Scientist: The target is a helix-turn-helix protein from Betaproteobacteria.

Target sequence: METEVNQPFTPLALETRSAIPTDAAAHHLNRKPQTLRAWACLENGAIRPIRINGRLAWPVAAIRALLNGDAQ

Starting minibinder: MEKIAKELLKETYREVKASPLTMKLKNGEVRVADLSVDSPDFEDFMFRLAIVNFNDKYGGLDYSDEDKEEAERIFAEWKKSGKLKEILKEAQ

Colleague: All the structures and outcomes here are computed predictions, untested by experiment.

Scientist: The first round makes the binder replacements R48M and G59W. R48 lies against target C41 and hydrogen-bonds to its backbone, while G59 makes a backbone hydrogen bond to target R55. What happens?

Colleague: The modelled interaction gets weaker, so the starting design remains the reference, our best so far. W59 rests against target N53, G54 and R55, but M48 loses the hydrogen bond, and binder N55 and K68 lose their contacts. Those losses may outweigh the added packing.

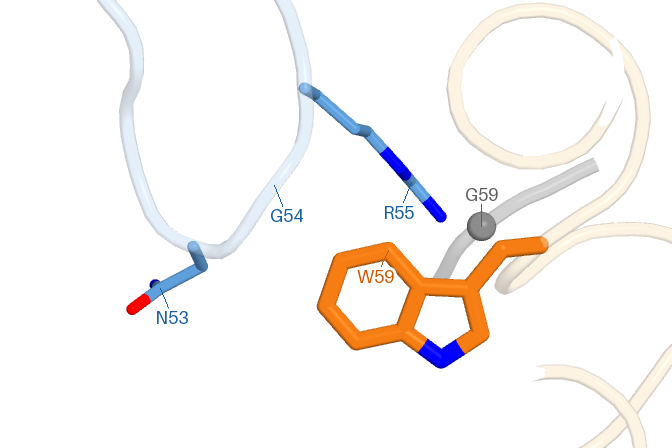
G59W beside target N53, G54 and R55, with the old side chain gray, the new one orange and target residues blue. These views use one predicted model apiece and draw its polar contacts as dashes; the description keeps to bonds found in a majority of the models.

Scientist: What about D56E with K68R? Binder D56 forms a salt bridge with target R37 and hydrogen bonds with target T22, R55 and L56. K68 bonds to the backbone of target N53.

Colleague: Predicted binding is essentially unchanged, and neither is kept. E56 gives up the salt bridge and the R55 bond, while R68 retains its bond. New hydrogen bonds from binder N53 and N55 to target R37 and G54 may compensate.

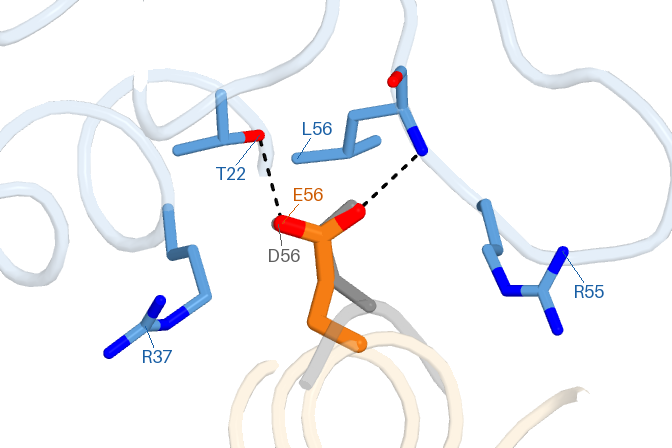
D56E with target T22, R37, R55 and L56.

Scientist: Next come R48V and L49E. Both original residues touch target C41, and L49 also meets target R37.

Colleague: The pair ranks far worse and is dropped. No reliable binding arrangement emerges, so there are no contacts to interpret. Burying a charge against C41 while removing the arginine's hydrogen bond could be costly.

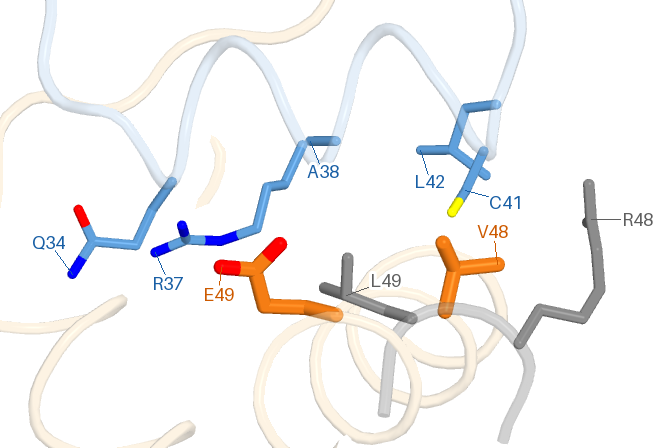
L49E and R48V near target Q34, R37, A38, C41 and L42.

Scientist: And V52F with G59D? V52 nestles among target R37, C41 and L56, and G59 has its backbone bond to target R55.

Colleague: The calculation strongly disfavors them and cannot place the binder with any certainty. Phenylalanine may be too large for the valine's space, though losing the flexible loop glycine could also matter.

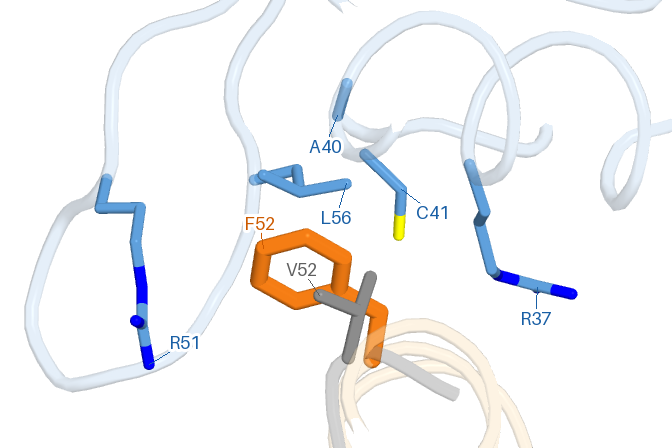
V52F among target R37, A40, C41, R51 and L56.

Scientist: How do E29D and F45R fare? E29 has no lasting target contact, whereas F45 lies against target C41 and L42.

Colleague: Predicted binding is reduced. R45 only grazes those residues, and binder M23 loses its contact with target L42. A charged side chain is probably a poor substitute for an aromatic ring on this nonpolar patch.

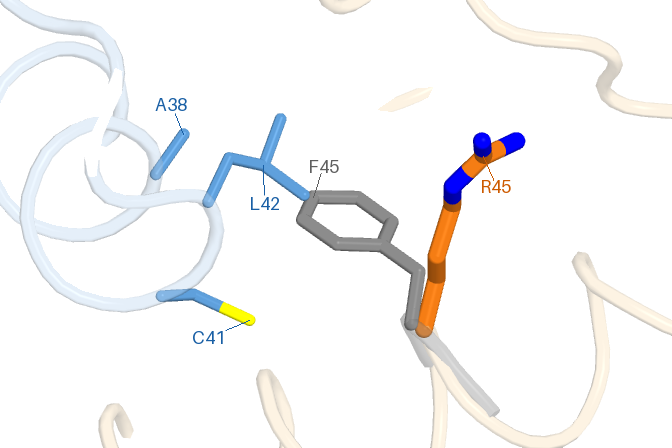
F45R beside target A38, C41 and L42.

Scientist: Still on the starting design, what do L49M and L61I do? L49 touches target R37 and C41, and L61 just brushes target R55.

Colleague: They rank about level with the reference, which stays. M49 also reaches target A38, and I61 settles against R55, but binder G59 loses its backbone bond. The gains and loss may cancel.

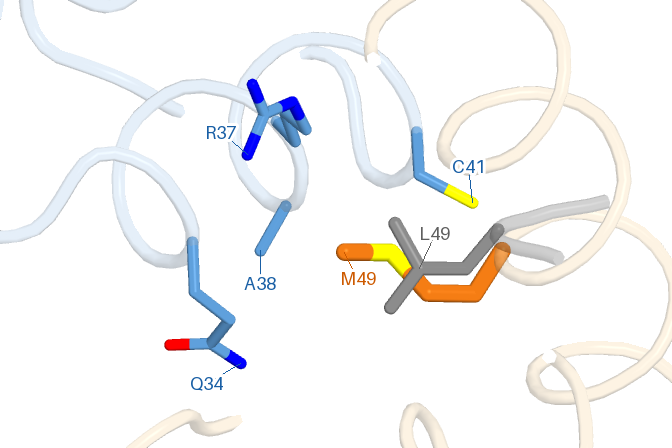
L49M with target Q34, R37, A38 and C41.

Scientist: Now T12I and N53T. Binder T12 makes no consistent contact, and binder N53 only skims target R37.

Colleague: Predicted binding is improved, and this becomes the reference. T53 hydrogen-bonds to target Q34 and leans on R37, while I12 hardly reaches Q34. A close approach between the positive charges of binder K57 and target R37 also disappears. Threonine, offering both a hydroxyl and a methyl group, seems the likelier contributor, but neither replacement is tested alone.

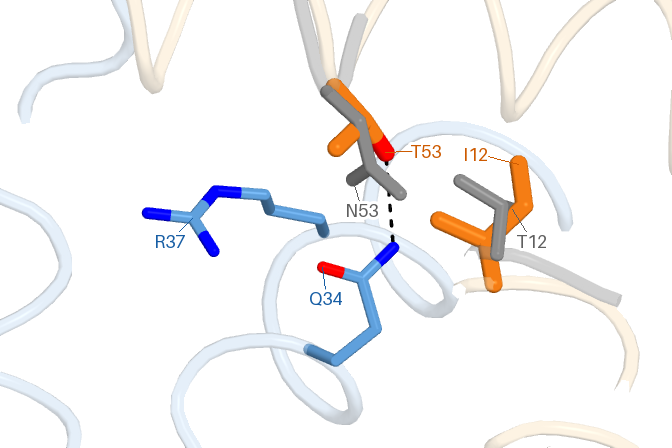
N53T and T12I near target Q34 and R37.

Scientist: On that background, what about F45P and N55D? F45 covers the target's C41 and L42 patch, and binder N55 touches target G54.

Colleague: The modelled interaction gets much weaker. D55 gains a salt bridge with target R51, but P45 holds no stable contact, and binder L21 leaves target L42. Proline removes the ring and may distort the binder's second helix, plausibly overwhelming any benefit from the charge pair.

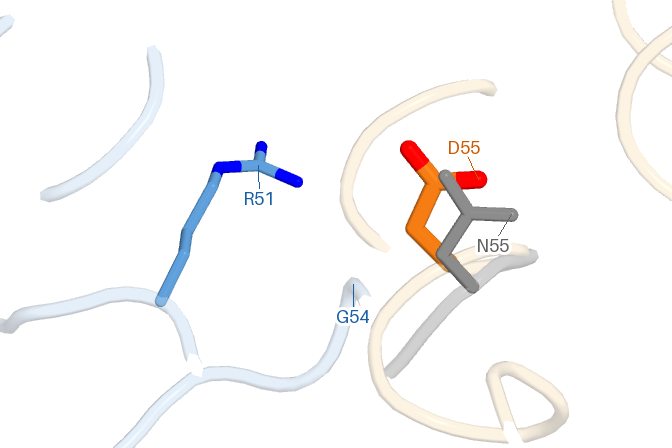
N55D beside target R51 and G54.

Scientist: The next round pairs M23I with D56I. M23 rests on target L42, and D56 has its polar network with target T22, R37, R55 and L56.

Colleague: That design is far inferior by the score, with no dependable placement on the target. Isoleucine cannot make the side-chain hydrogen bonds available to aspartate or glutamate, which is a likely cause, although M23I may contribute.

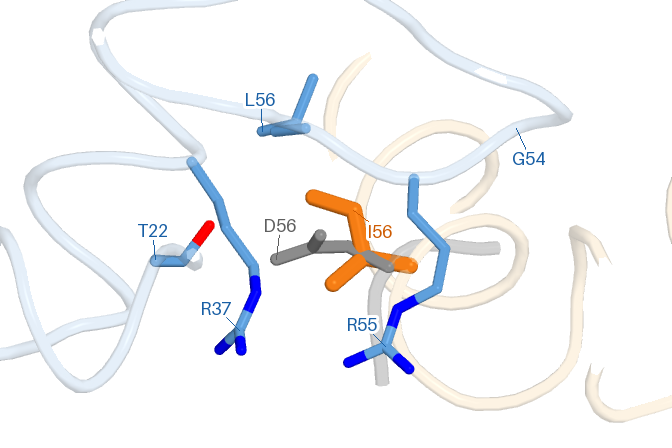
D56I, with the variant laid onto the earlier design's pose, near target T22, R37, R55 and L56.

Scientist: What of K24E and V52I? K24 has no regular partner on the target, and V52 now touches target C41.

Colleague: They rank worse. I52 adds contact with target A40, but binder E15, L21 and T22 lose contacts with target Q34, L42 and N44, respectively. The extra bulk might shift the binder enough to loosen these other sites.

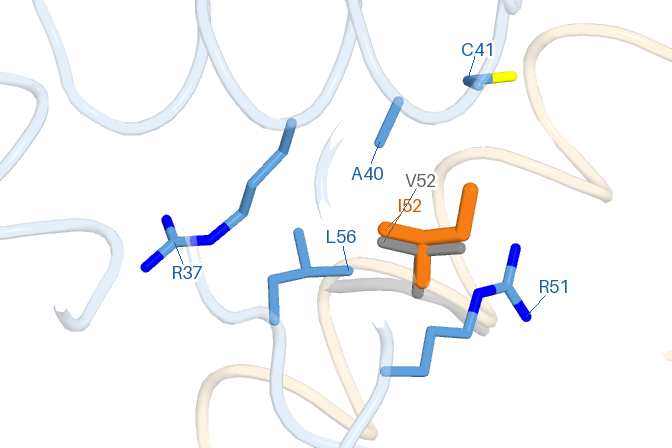
V52I among target R37, A40, C41, R51 and L56.

Scientist: Then E15R and L21R? E15 lies against target Q34, and L21 against target A38 and L42.

Colleague: Predicted binding is sharply reduced, and the modelled complex is too uncertain to read. This target face already carries several positive residues, so added arginines may be repelled, and one of them replaces a nonpolar contact.

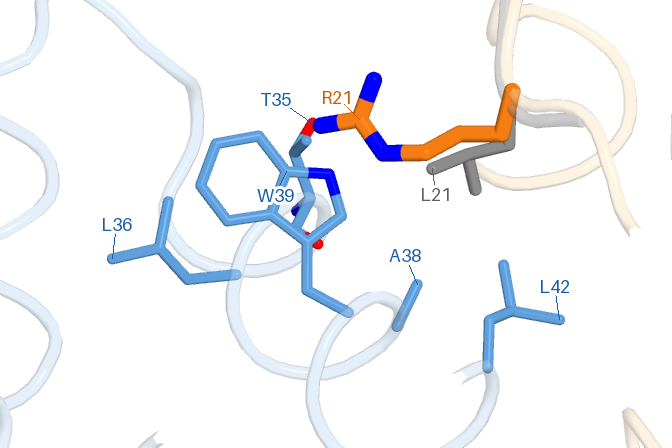
L21R, with the variant superimposed on the earlier design's pose, near target T35, A38, W39 and L42.

Scientist: How about L49N and D62R? L49 now touches target R37, A38 and C41, while D62 sits in a loop without a persistent contact.

Colleague: The calculation favors this pair, so both join T12I and N53T in the reference. N49 keeps contact with C41 and hydrogen-bonds to target Q34, and binder D56 gains a salt bridge with target R55. R62 finds no lasting partner. A neutral amide may suit this partly polar spot, though an indirect effect of R62 cannot be excluded.

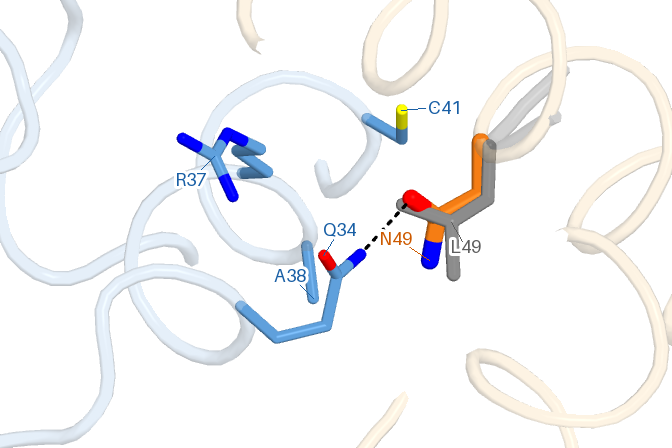
L49N with target Q34, R37, A38 and C41.

Scientist: Next are E15M and T53M. In this reference E15 forms a salt bridge with target K32 and touches target Q34. T53 hydrogen-bonds to Q34 and lies against it and target R37.

Colleague: The result ranks far worse. The methionines preserve the packing but lose the salt bridge and hydrogen bond. Binder N49 also loses its bond to Q34, although binder E11 gains one. This region appears to need polar partners as well as a close fit.

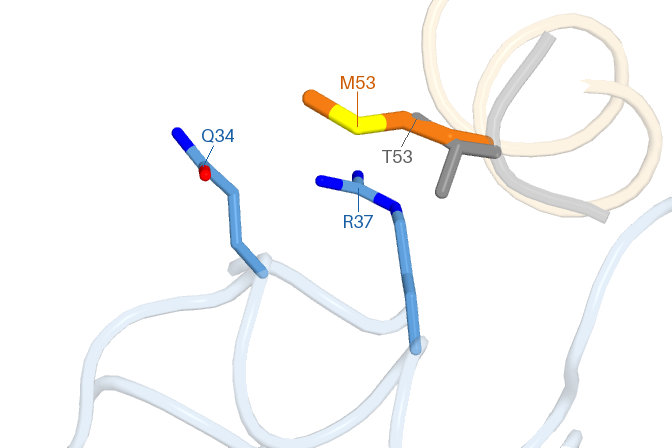
T53M beside target Q34 and R37.

Scientist: What follows from I12L and G59A? I12 grazes target Q34, and G59 still bonds through the backbone to target R55.

Colleague: The modelled interaction weakens. L12 makes fuller contact with Q34, A59 keeps the bond while resting against R55, and binder K57 meets target R37. These contacts do not explain the decline.

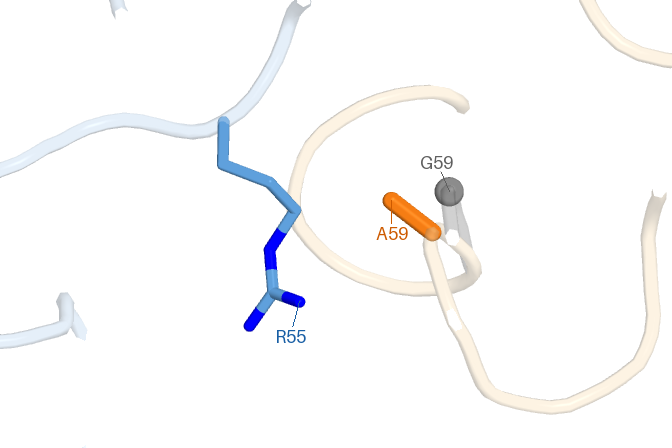
G59A next to target R55.

Scientist: And A33S with V52L? A33 has no sustained target contact, and V52 sits against target C41 and L56.

Colleague: The variant is inferior by the score. S33 stays unengaged, and L52 additionally reaches target R37 and A40. However, binder T22 loses a hydrogen bond to target N44, binder T53 its packing with target Q34, and binder D56 its salt bridge with target R55. Again, a larger residue at 52 seems to disturb contacts elsewhere.

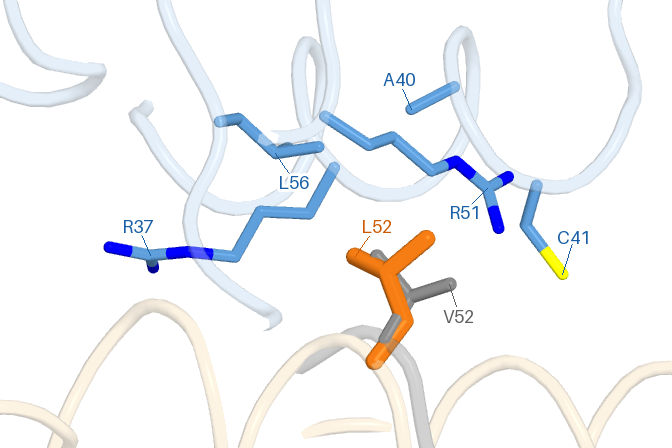
V52L among target R37, A40, C41, R51 and L56.

Scientist: Suppose T53N restores the original asparagine, alongside K57Y. T53 engages target Q34 and R37, while K57 only brushes R37.

Colleague: Predicted binding is greatly reduced. Both new residues lie against R37, but neither binder position 53 nor N49 bonds to Q34 any longer, and binder V52 loses target L56. This supports a role for threonine at 53, although the bulky tyrosine could share responsibility.

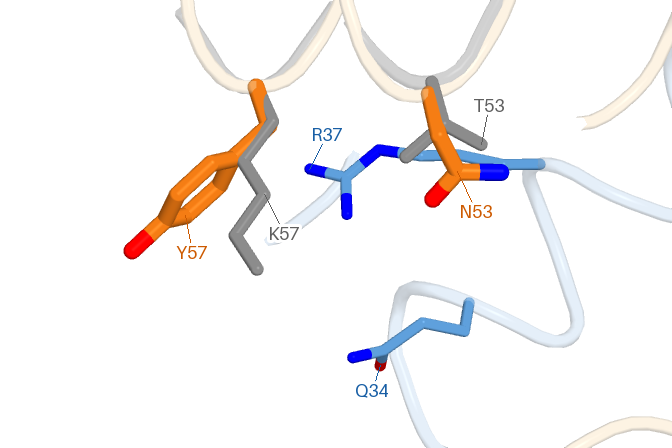
T53N and K57Y near target Q34 and R37.

Scientist: What about I12Y and L61M? I12 is at the edge of target Q34, and L61 now rests against target R55.

Colleague: They are heavily disfavored by the calculation. Y12 presses against Q34, but M61 has no stable contact. Binder D56 loses its salt bridge with R55, and binder V52 parts from target L56. Leucine may help position R55, or the tyrosine may displace the binder.

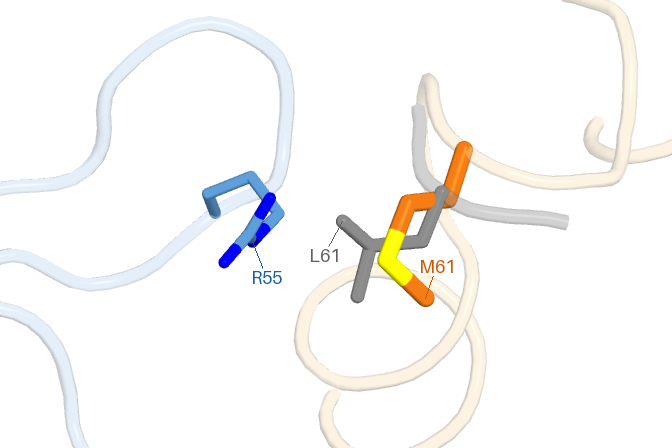
L61M beside target R55.

Scientist: And E15D with L61E? E15 pairs with target K32 and touches target Q34, while L61 lies along target R55.

Colleague: Predicted binding is about the same, so the reference stands. D15 preserves both contacts, and E61 trades packing for a salt bridge with R55. Arginine has a hydrocarbon stem and a charged tip, so either kind of partner may serve.

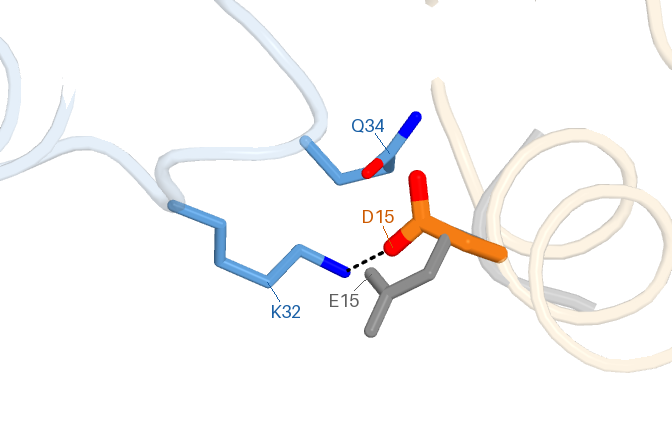
E15D with target K32 and Q34.

Scientist: Which design comes out best overall?

Colleague: The one carrying T12I, L49N, N53T and D62R. It ranks far better than the start, and its interface is predicted with confidence.

Final sequence: MEKIAKELLKEIYREVKASPLTMKLKNGEVRVADLSVDSPDFEDFMFRNAIVTFNDKYGGLRYSDEDKEEAERIFAEWKKSGKLKEILKEAQ

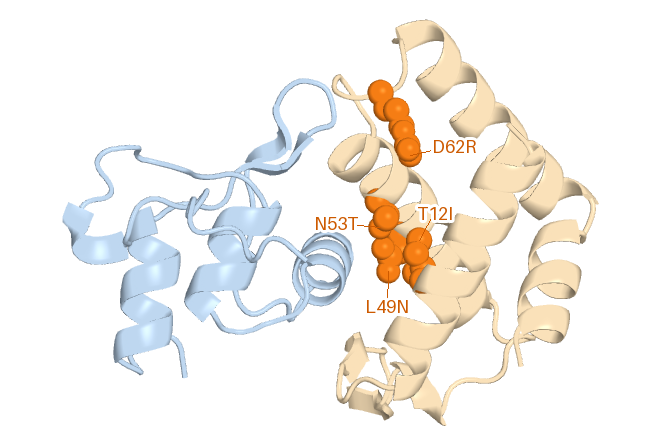
The whole final complex, with the target pale blue, the binder pale orange and side chains that differ from the start as orange spheres.

Scientist: So what does this target want from a binder?

Colleague: Replacements come in pairs throughout, so individual preferences are inferences. The predictions favor an interface built on the binder's second helix, with small, neutral hydrogen-bonding residues, N49 and T53, facing target Q34. They favor an acidic side chain at binder 56, among target T22, R37, R55 and L56, and another at binder 15, opposite target K32. Aspartate or glutamate appears acceptable at both.

Around target C41 and L42, the favored binder residues are the nonpolar L21, M23, F45 and a compact V52, with R48 bonding to the C41 backbone. Beside target R55, the predictions favor glycine at binder 59 and a residue at 61 that stays engaged through packing or negative charge.

They disfavor designs with anything larger than valine at 52, arginine on the nonpolar patch or opposite K32, proline at 45, glutamate at 49, or nonpolar substitutes at 15, 53 and 56. Extra contact at one position often comes with losses at others, so each replacement is best judged across the whole modelled interface.